Engineer: The surface our binder covers, on a metal-binding protein from Alphaproteobacteria, spans short helices, loops and strands, mixing hydrophobic patches with acidic side chains.

The target is: MDTLLLSRRHFVGSVRAVGLFAAMGGLISACSAAAPKRVPIMVHKDPNCGCCTAWADRMESTGDFTVTLINSEDMAAVKARLRVPLELASCHTTEAAGYVIEGHVPAADISRLLREKPSDIIGLAVPGMPAGSPGMETPDGRRDAYEVIAFTTGGRQSVFARHG

The starting design, a 90-residue minibinder, is: MKYRLYLVLGANVTEKEAKEAAKFLRKNGIPLPSFEFHPNVALAGPRISKKRAERVKKAFEKKFGASDDNIDSYNSARKKFLLKIRRFVD

Here is the predicted structure of the unmutated complex.
């Protein structure tokens, strides 16, 4: 007399397609996040500067920047126009969202600058071409210690970040 | 220590001249980080005292000639070297 046991079999498992509701809800909400827009940057360089191109590649590879390379026959004039202090000069000069980025500045420091939007800062600089800075990687992995310097219209300079 | 000494390379400096200047500074306790020498590039020395920076600058100028600190533009083509001393606040 087991006919009552057959009716209980209908209710198991198959109606437990609860995963359908969770999967549908999860797919809709989880997949809809908009990617942040990339920041356009203009990189001024000597035509034959290989490390300048390498830095630009590092910036693009982050997914945070869209790079335009601009060859200049007179980088001194570019730096003067953009008010880069002589003691902070490097091989390339970048314009990013109204700020000046001099040399091999790490992408994370640029992103922090653009997030904080300090009103008195003209830009950031890494003087020279320190080994191990973005675009200056060495075959043996040697890294110089270096600082990212913020410079202002008033001529003040301060440490923005340290690396090495 | 709150100061750095910077070697600014002029537009027409040769690699040999830049290496000679860097060697002098290194012997005077101012090693310069450099992967390449490039005209119109500044090389940052280590953190030092003001007194040491001024002493080394004076010795450098005795050997290589005085720089004109009144140069306020990138028109440094007539000078091979400019030494600048800058104070930093951490």
């Amino acid at each position: 007399m087991d006919t009552l046991l057959l009716s209980r079999r209908h209710f198991v498992g198959s109606v437990r397609a609860v995963g359908l509701f969770a999967a549908m809800g999860g797919l809709i909400s989880a997949c809809s996040a908009a990617a942040p827009k990339r920041v356009p940057i203009m990189v001024h360089k000597d035509p034959n500067c290989g490390c300048c191109t390498a830095w630009a590649d590092r910036m693009e590879s982050t997914g945070d920047f869209t790079v335009t390379l601009i060859n200049s026959e007179d980088m001194a004039a570019v730096k003067a126009r953009l008010r880069v202090p002589l003691e902070l000069a490097s091989c390339h000069t970048t314009e990013a969202a109204g700020y000046v980025i001099e040399g091999h500045v790490p992408a994370a420091d640029i992103s922090r600058l653009l997030r904080e939007k300090p009103s008195d800062i003209i830009g950031l600089a890494v003087p020279g071409m320190p080994a191990g800075s973005p675009g200056m990687e060495t075959p043996d992995g040697r890294r110089d210690a270096y600082e990212v310097i913020a410079f202002t219209t008033g001529g003040r300079q301060s440490v923005f970040a340290r690396h090495g | 220590m709150k100061y750095r000494l910077y070697l600014v390379l002029g537009a027409n400096v040769t690699e040999k001249e830049a290496k000679e200047a860097a060697k002098f500074l290194r012997k005077n306790g101012i090693p310069l980080p450099s992967f390449e020498f490039h005209p119109n590039v500044a090389l940052a020395g280590p953190r030092i005292s003001k007194k040491r920076a001024e002493r080394v600058k004076k010795a450098f100028e005795k050997k290589f000639g005085a720089s004109d600190d009144n140069i306020d533009s990138y028109n440094s083509a007539r000078k091979k070297f400019l030494l600048k001393i800058r104070r930093f606040v951490d």

Analyst: The structures and binding effects we discuss are all computed, and only experiments could confirm them.

Engineer: Does the binder mutant Y6→F/F88→Q count as a gain in binding?

Analyst: Yes, a large predicted gain. Without its hydroxyl, the ring at position 6 contacts target L88 and I149 as well as E87. Binder Q88 gives up the old phenylalanine's contact with target I149 and hydrogen-bonds to target Q157. Either mutation could be responsible, and both carry forward in the new parent.

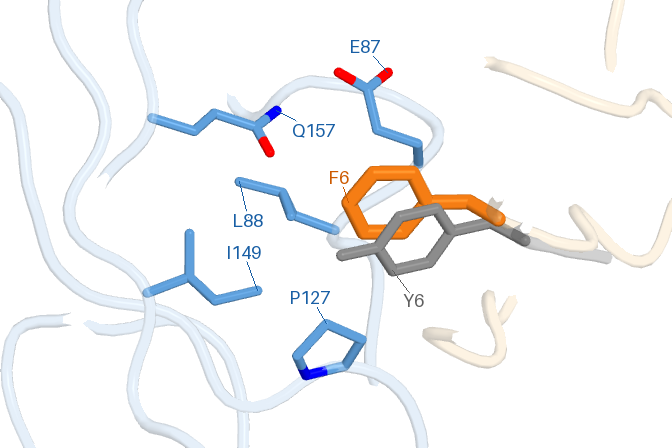
Y6→F beside target E87, L88 and I149, with the old side chain gray, the new one orange and target residues blue. Only one of the repeated predictions is pictured each time, with dashes for its possible hydrogen bonds; the text goes by what most predictions agree on, which may be fewer bonds.

Engineer: Does F6→Y/V41→G/A42→S leave binding unchanged?

Analyst: No, predicted binding falls sharply, so the parent stays. The tyrosine keeps the ring's contacts, and both it and the serine add hydrogen bonds. Glycine, however, loses the valine's packing against target S90 and G128, and may loosen the binder's second strand.

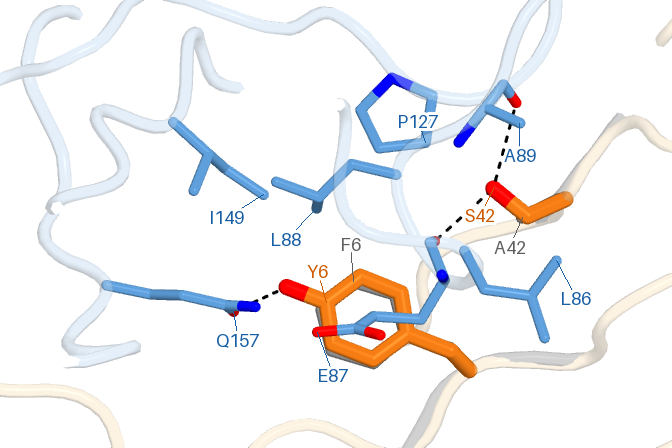
A42→S and F6→Y near target E87, A89, I149 and Q157.

Engineer: What affinity change is expected for F6→Y/Y74→E/R86→I?

Analyst: A large predicted decrease. The binder's loop residue Y74 lies against target A76, K79, A80, V84 and L86 and hydrogen-bonds to the target backbone at V84 and P85. Glutamate keeps none of that. Binder position 86 also loses its salt bridge to target E87, and position 6 its hydrophobic partners, so the blame may be shared.

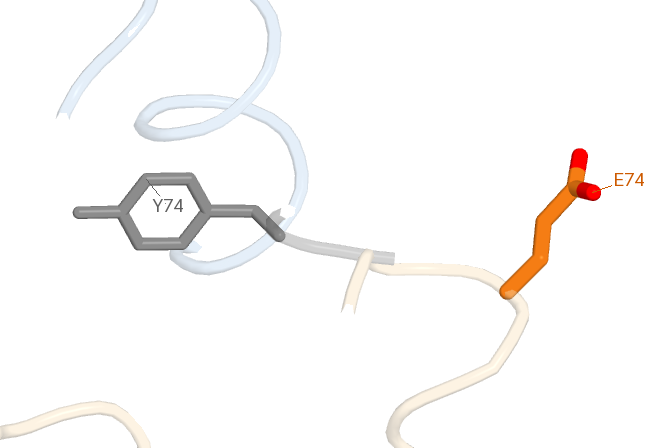
Y74→E, with the old binder overlaid on the new pose and no target residue close enough to draw.

Engineer: Should F35→Q/N40→D/F81→I be considered a gain-of-binding mutant?

Analyst: Yes, it is predicted to gain binding, and it becomes the parent. Binder F35 only grazes target M129, whereas glutamine rests against target G128 and M129 and hydrogen-bonds to the latter's backbone. Binder position 40 remains marginal and 81 has no stable contact. The glutamine is the most visible change, though its effect is not isolated.

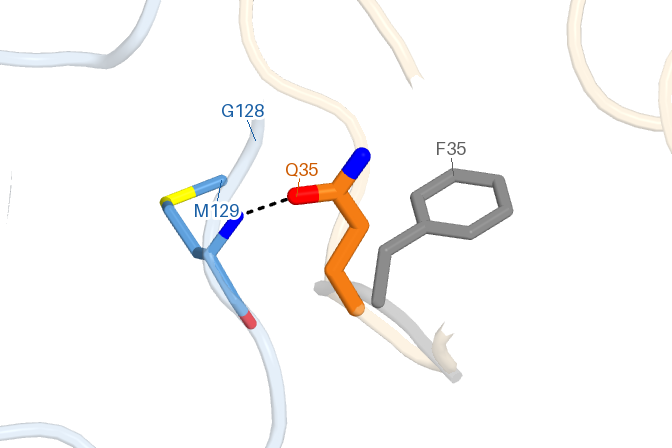
F35→Q beside target G128 and M129.

Engineer: Is binding unchanged by S34→D/Y74→E?

Analyst: No, modelled binding goes down. Aspartate in the binder's loop keeps a backbone hydrogen bond to target D144 but loses the serine's side-chain bonds to target R142 and D144. Glutamate again finds no lasting partner where the tyrosine packs, suggesting that this patch suits a ring better than a negative charge.

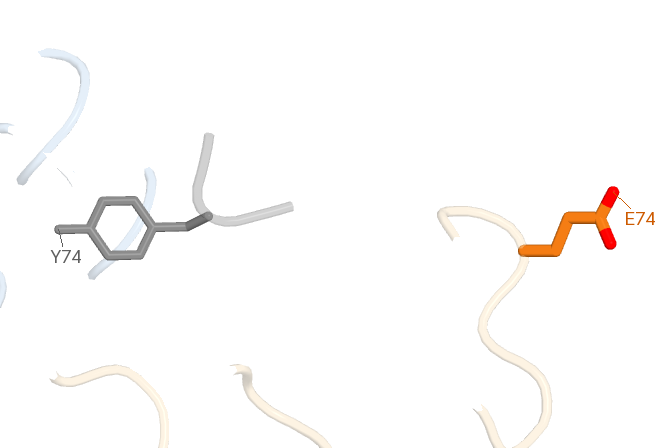
Y74→E, with the old binder superposed on the new pose and no target residue within drawing range.

Engineer: What is the expected affinity change for F6→K/Q88→E?

Analyst: A steep computed decrease. Lysine on the binder's first strand only brushes target E87 and L88, where phenylalanine packs against both, plus I149 and Q157. Binder E88 loses the hydrogen bond to target Q157 and sits near target E147. Lost packing and repulsion probably both contribute.

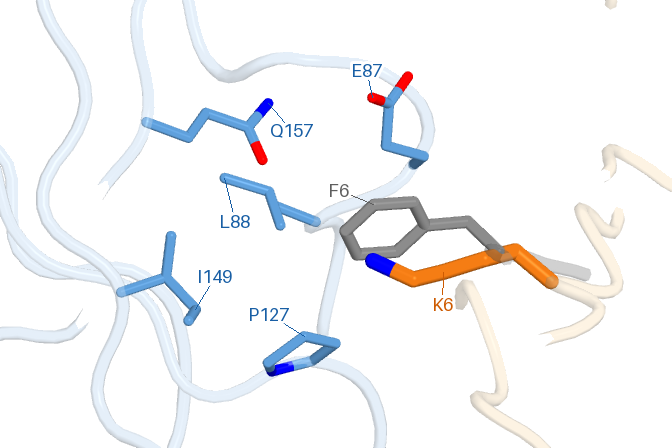
F6→K among target E87, L88, I149 and Q157.

Engineer: Does R4→I/A42→M/R87→M gain binding?

Analyst: No, it loses heavily in the prediction, and its placement is too uncertain to read contacts from. In the parent, binder R4 forms a salt bridge with target E147, and binder A42 makes backbone hydrogen bonds with target A89 and G128. Removing the charge or crowding that pairing could explain the loss.

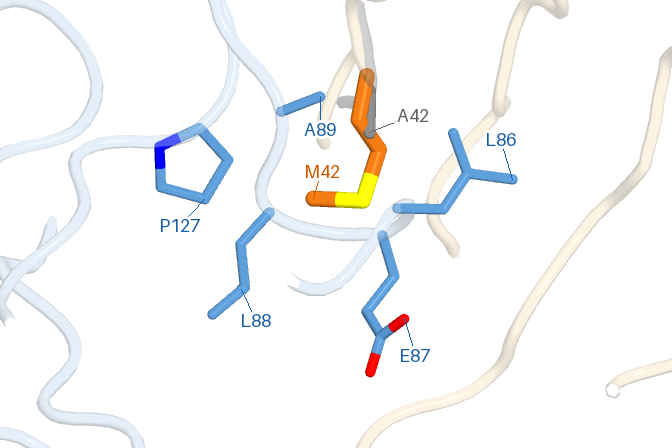
A42→M near target L86, E87, L88 and A89.

Engineer: Does V41→T/A59→K/Q88→E leave binding where it is?

Analyst: No, predicted binding drops a long way. Threonine retains the valine's contact with target S90, and position 59, on the binder's second helix, has no steady partner either way. The likeliest culprit is binder E88, which again exchanges a hydrogen bond for a like charge near target E147.

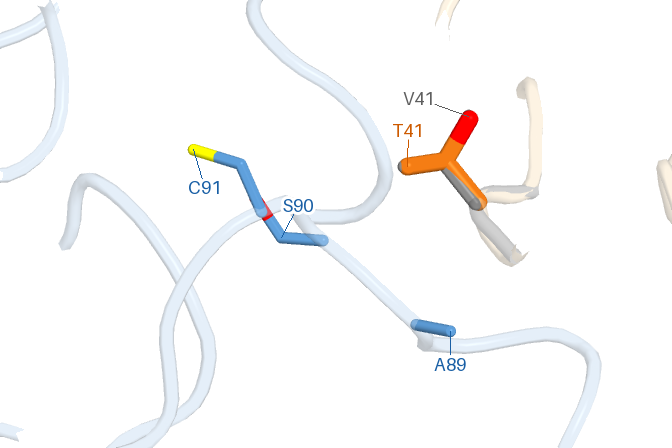
V41→T beside target A89, S90 and C91.

Engineer: How is affinity expected to move with H38→E/Y74→M/R86→K?

Analyst: It is expected to decrease. Binder E38 still touches target M129, and binder K86 preserves the salt bridge to target E87. Methionine keeps only target A76 and L86 from the tyrosine's broad footprint and makes neither backbone hydrogen bond. Hydrophobicity alone seems insufficient there.

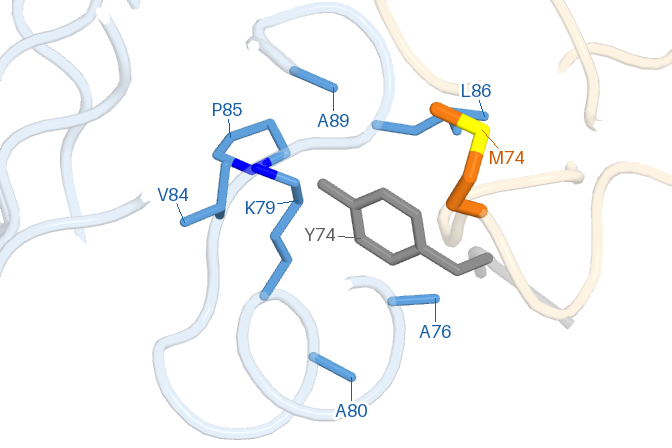
Y74→M with target A76, K79, A80, V84, P85 and L86.

Engineer: Is A42→K/D72→H/R86→I a gain-of-binding mutant?

Analyst: No, it shows a large computed loss. Lysine keeps the alanine's backbone bonds and adds packing, while binder position 72 stays peripheral. Isoleucine on the third strand loses the arginine's salt bridge to target E87 and its contact with target Q157. That is a plausible cause, although the lysine may carry its own cost.

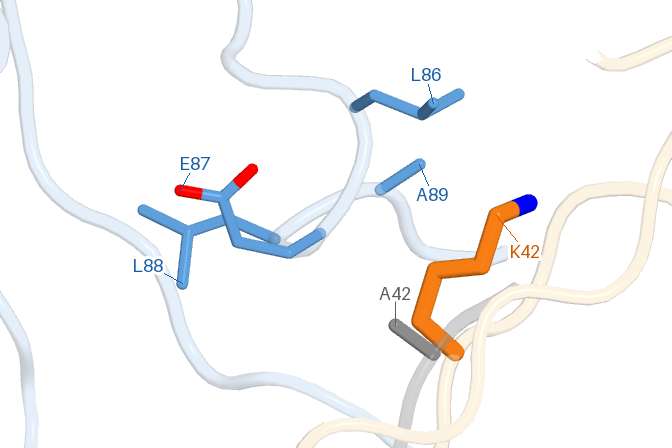
A42→K beside target L86, E87, L88 and A89.

Engineer: Does binding stay the same with F6→N/V41→N/R86→N?

Analyst: No, it is predicted to fall substantially. Binder N6 and N41 hydrogen-bond to the target backbone at E87 and S90, respectively. But position 6 loses target L88, I149 and Q157, and position 86 loses its salt bridge. The new bonds apparently cannot replace the ring and the charge.

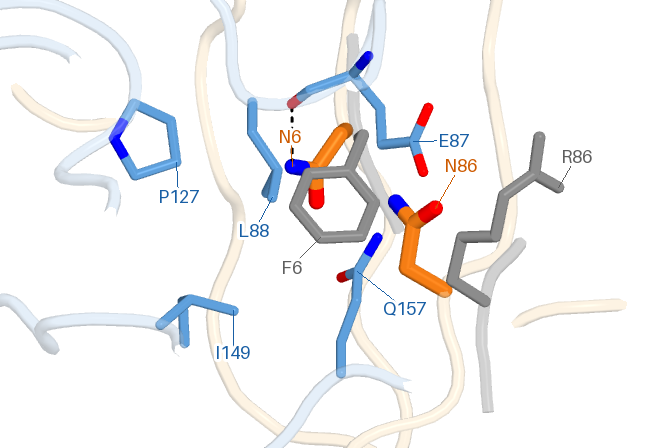
F6→N and R86→N near target E87, L88, I149 and Q157.

Engineer: What affinity change should we expect from D40→N/A42→S/A59→K?

Analyst: A large modelled decrease, which the local contacts explain poorly. Asparagine settles against target A76, serine adds a hydrogen bond to the backbone of target L86, and lysine finds no steady partner. Elsewhere, binder P33 loses contact with target P130 and D144, and binder S34 loses its backbone bond to D144, so the damage may be indirect.

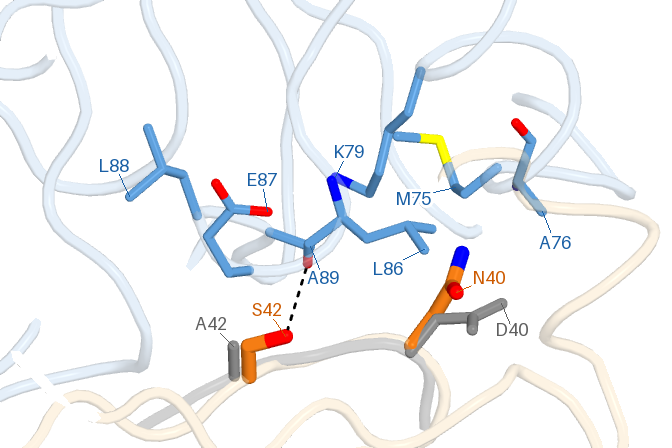
A42→S and D40→N near target A76, L86, E87 and A89.

Engineer: Should Q35→N/D72→V/R87→H count as a gain?

Analyst: No, predicted binding is about neutral, and the parent is retained. The shorter asparagine loses the glutamine's contacts with target G128 and M129, while the other two positions still only skim the surface. This cautions against crediting the earlier gain to binder Q35's contacts alone.

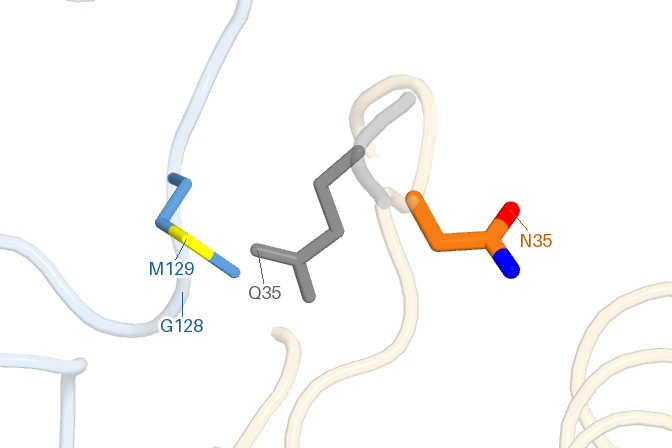
Q35→N beside target G128 and M129.

Engineer: Does A42→V/Y74→D/Q88→Y leave binding unchanged?

Analyst: No, computed binding goes far down, and no reliable arrangement of the complex emerges. Aspartate removes the ring that covers the patch around target A80 and L86, and branched valine might disturb the backbone pairing at binder position 42. Both are inferences from the parent, and the new tyrosine could matter too.

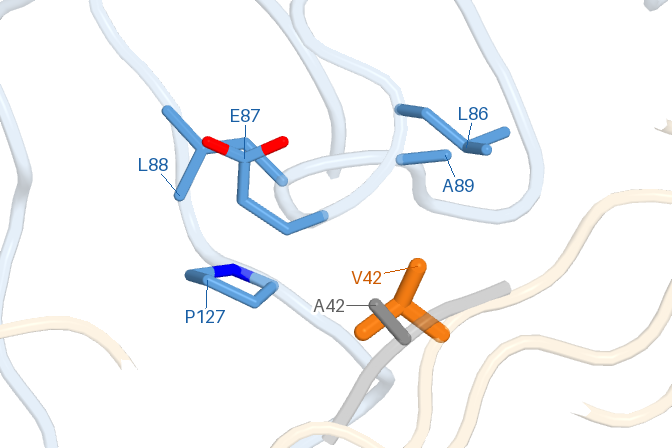
A42→V near target L86, E87, L88 and A89.

Engineer: What is the expected affinity change for A42→S/Q88→E?

Analyst: A large predicted decrease. Serine preserves the backbone pairing and bonds to the backbone of target L86, but glutamate again loses target Q157 and approaches target E147. Repulsion is plausible, yet every mutant with binder S42 also fares badly, so neither mutation is cleared.

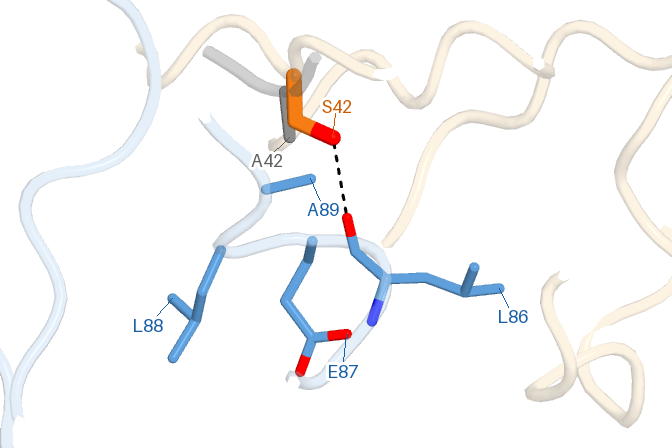
A42→S beside target L86, E87, L88 and A89.

Engineer: Does E36→P/A59→L/I71→E qualify as a gain-of-binding mutant?

Analyst: Yes, it gains predicted binding and becomes the parent. Binder E36 hardly reaches target M129, whereas proline packs against target M136. Nearby, binder S34 adds a backbone hydrogen bond with target A131, so proline may hold the loop in a useful shape. Binder L59 has no stable contact and E71 only grazes target L86, though either could help indirectly.

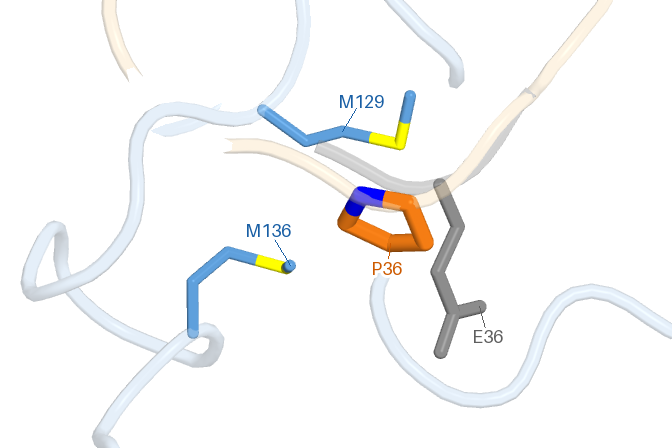
E36→P beside target M129 and M136.

Engineer: Which design comes out best overall?

Analyst: That last mutant, which carries Y6→F/F35→Q/E36→P/N40→D/A59→L/I71→E/F81→I/F88→Q. It is predicted to bind far better than the start, with a confidently modelled interface.

Its sequence is: MKYRLFLVLGANVTEKEAKEAAKFLRKNGIPLPSQPFHPDVALAGPRISKKRAERVKKLFEKKFGASDDNEDSYNSARKKILLKIRRQVD

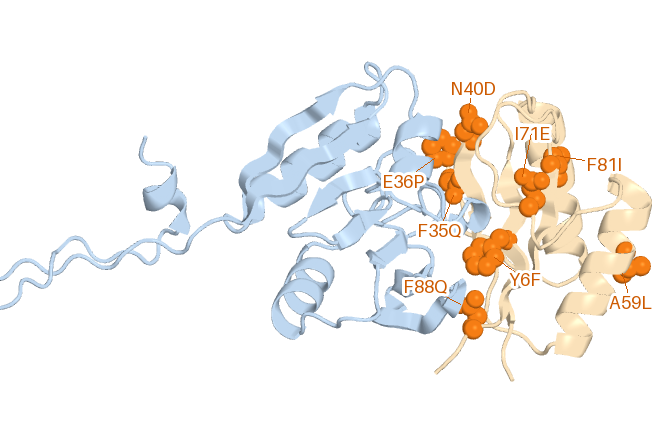
The whole final complex, with the target pale blue, the binder pale orange and side chains that differ from the start as orange spheres.

Engineer: So what does this target want from a binder?

Analyst: The mutations come in groups, so individual preferences are inferred. The predictions favor two aromatic anchors on the binder: phenylalanine at 6, against target L88 and I149, and tyrosine at 74, which combines broad packing with hydrogen bonds to the target backbone. They favor positive side chains at binder positions 4 and 86, facing target E147 and E87, and neutral glutamine at 88, bonding to target Q157.

On the binder's second strand, they favor valine at 41 and a small alanine at 42, where the backbones pair. In the preceding loop, serine at 34 and proline at 36 suit target D144 and M136.

The things to avoid in the binder are acids at 74 or 88, lysine or asparagine at 6, loss of the charge at 86, and anything larger than alanine at 42. Extra hydrogen bonds do not rescue predicted binding in the mutants that give up an anchor's packing and a salt bridge to get them.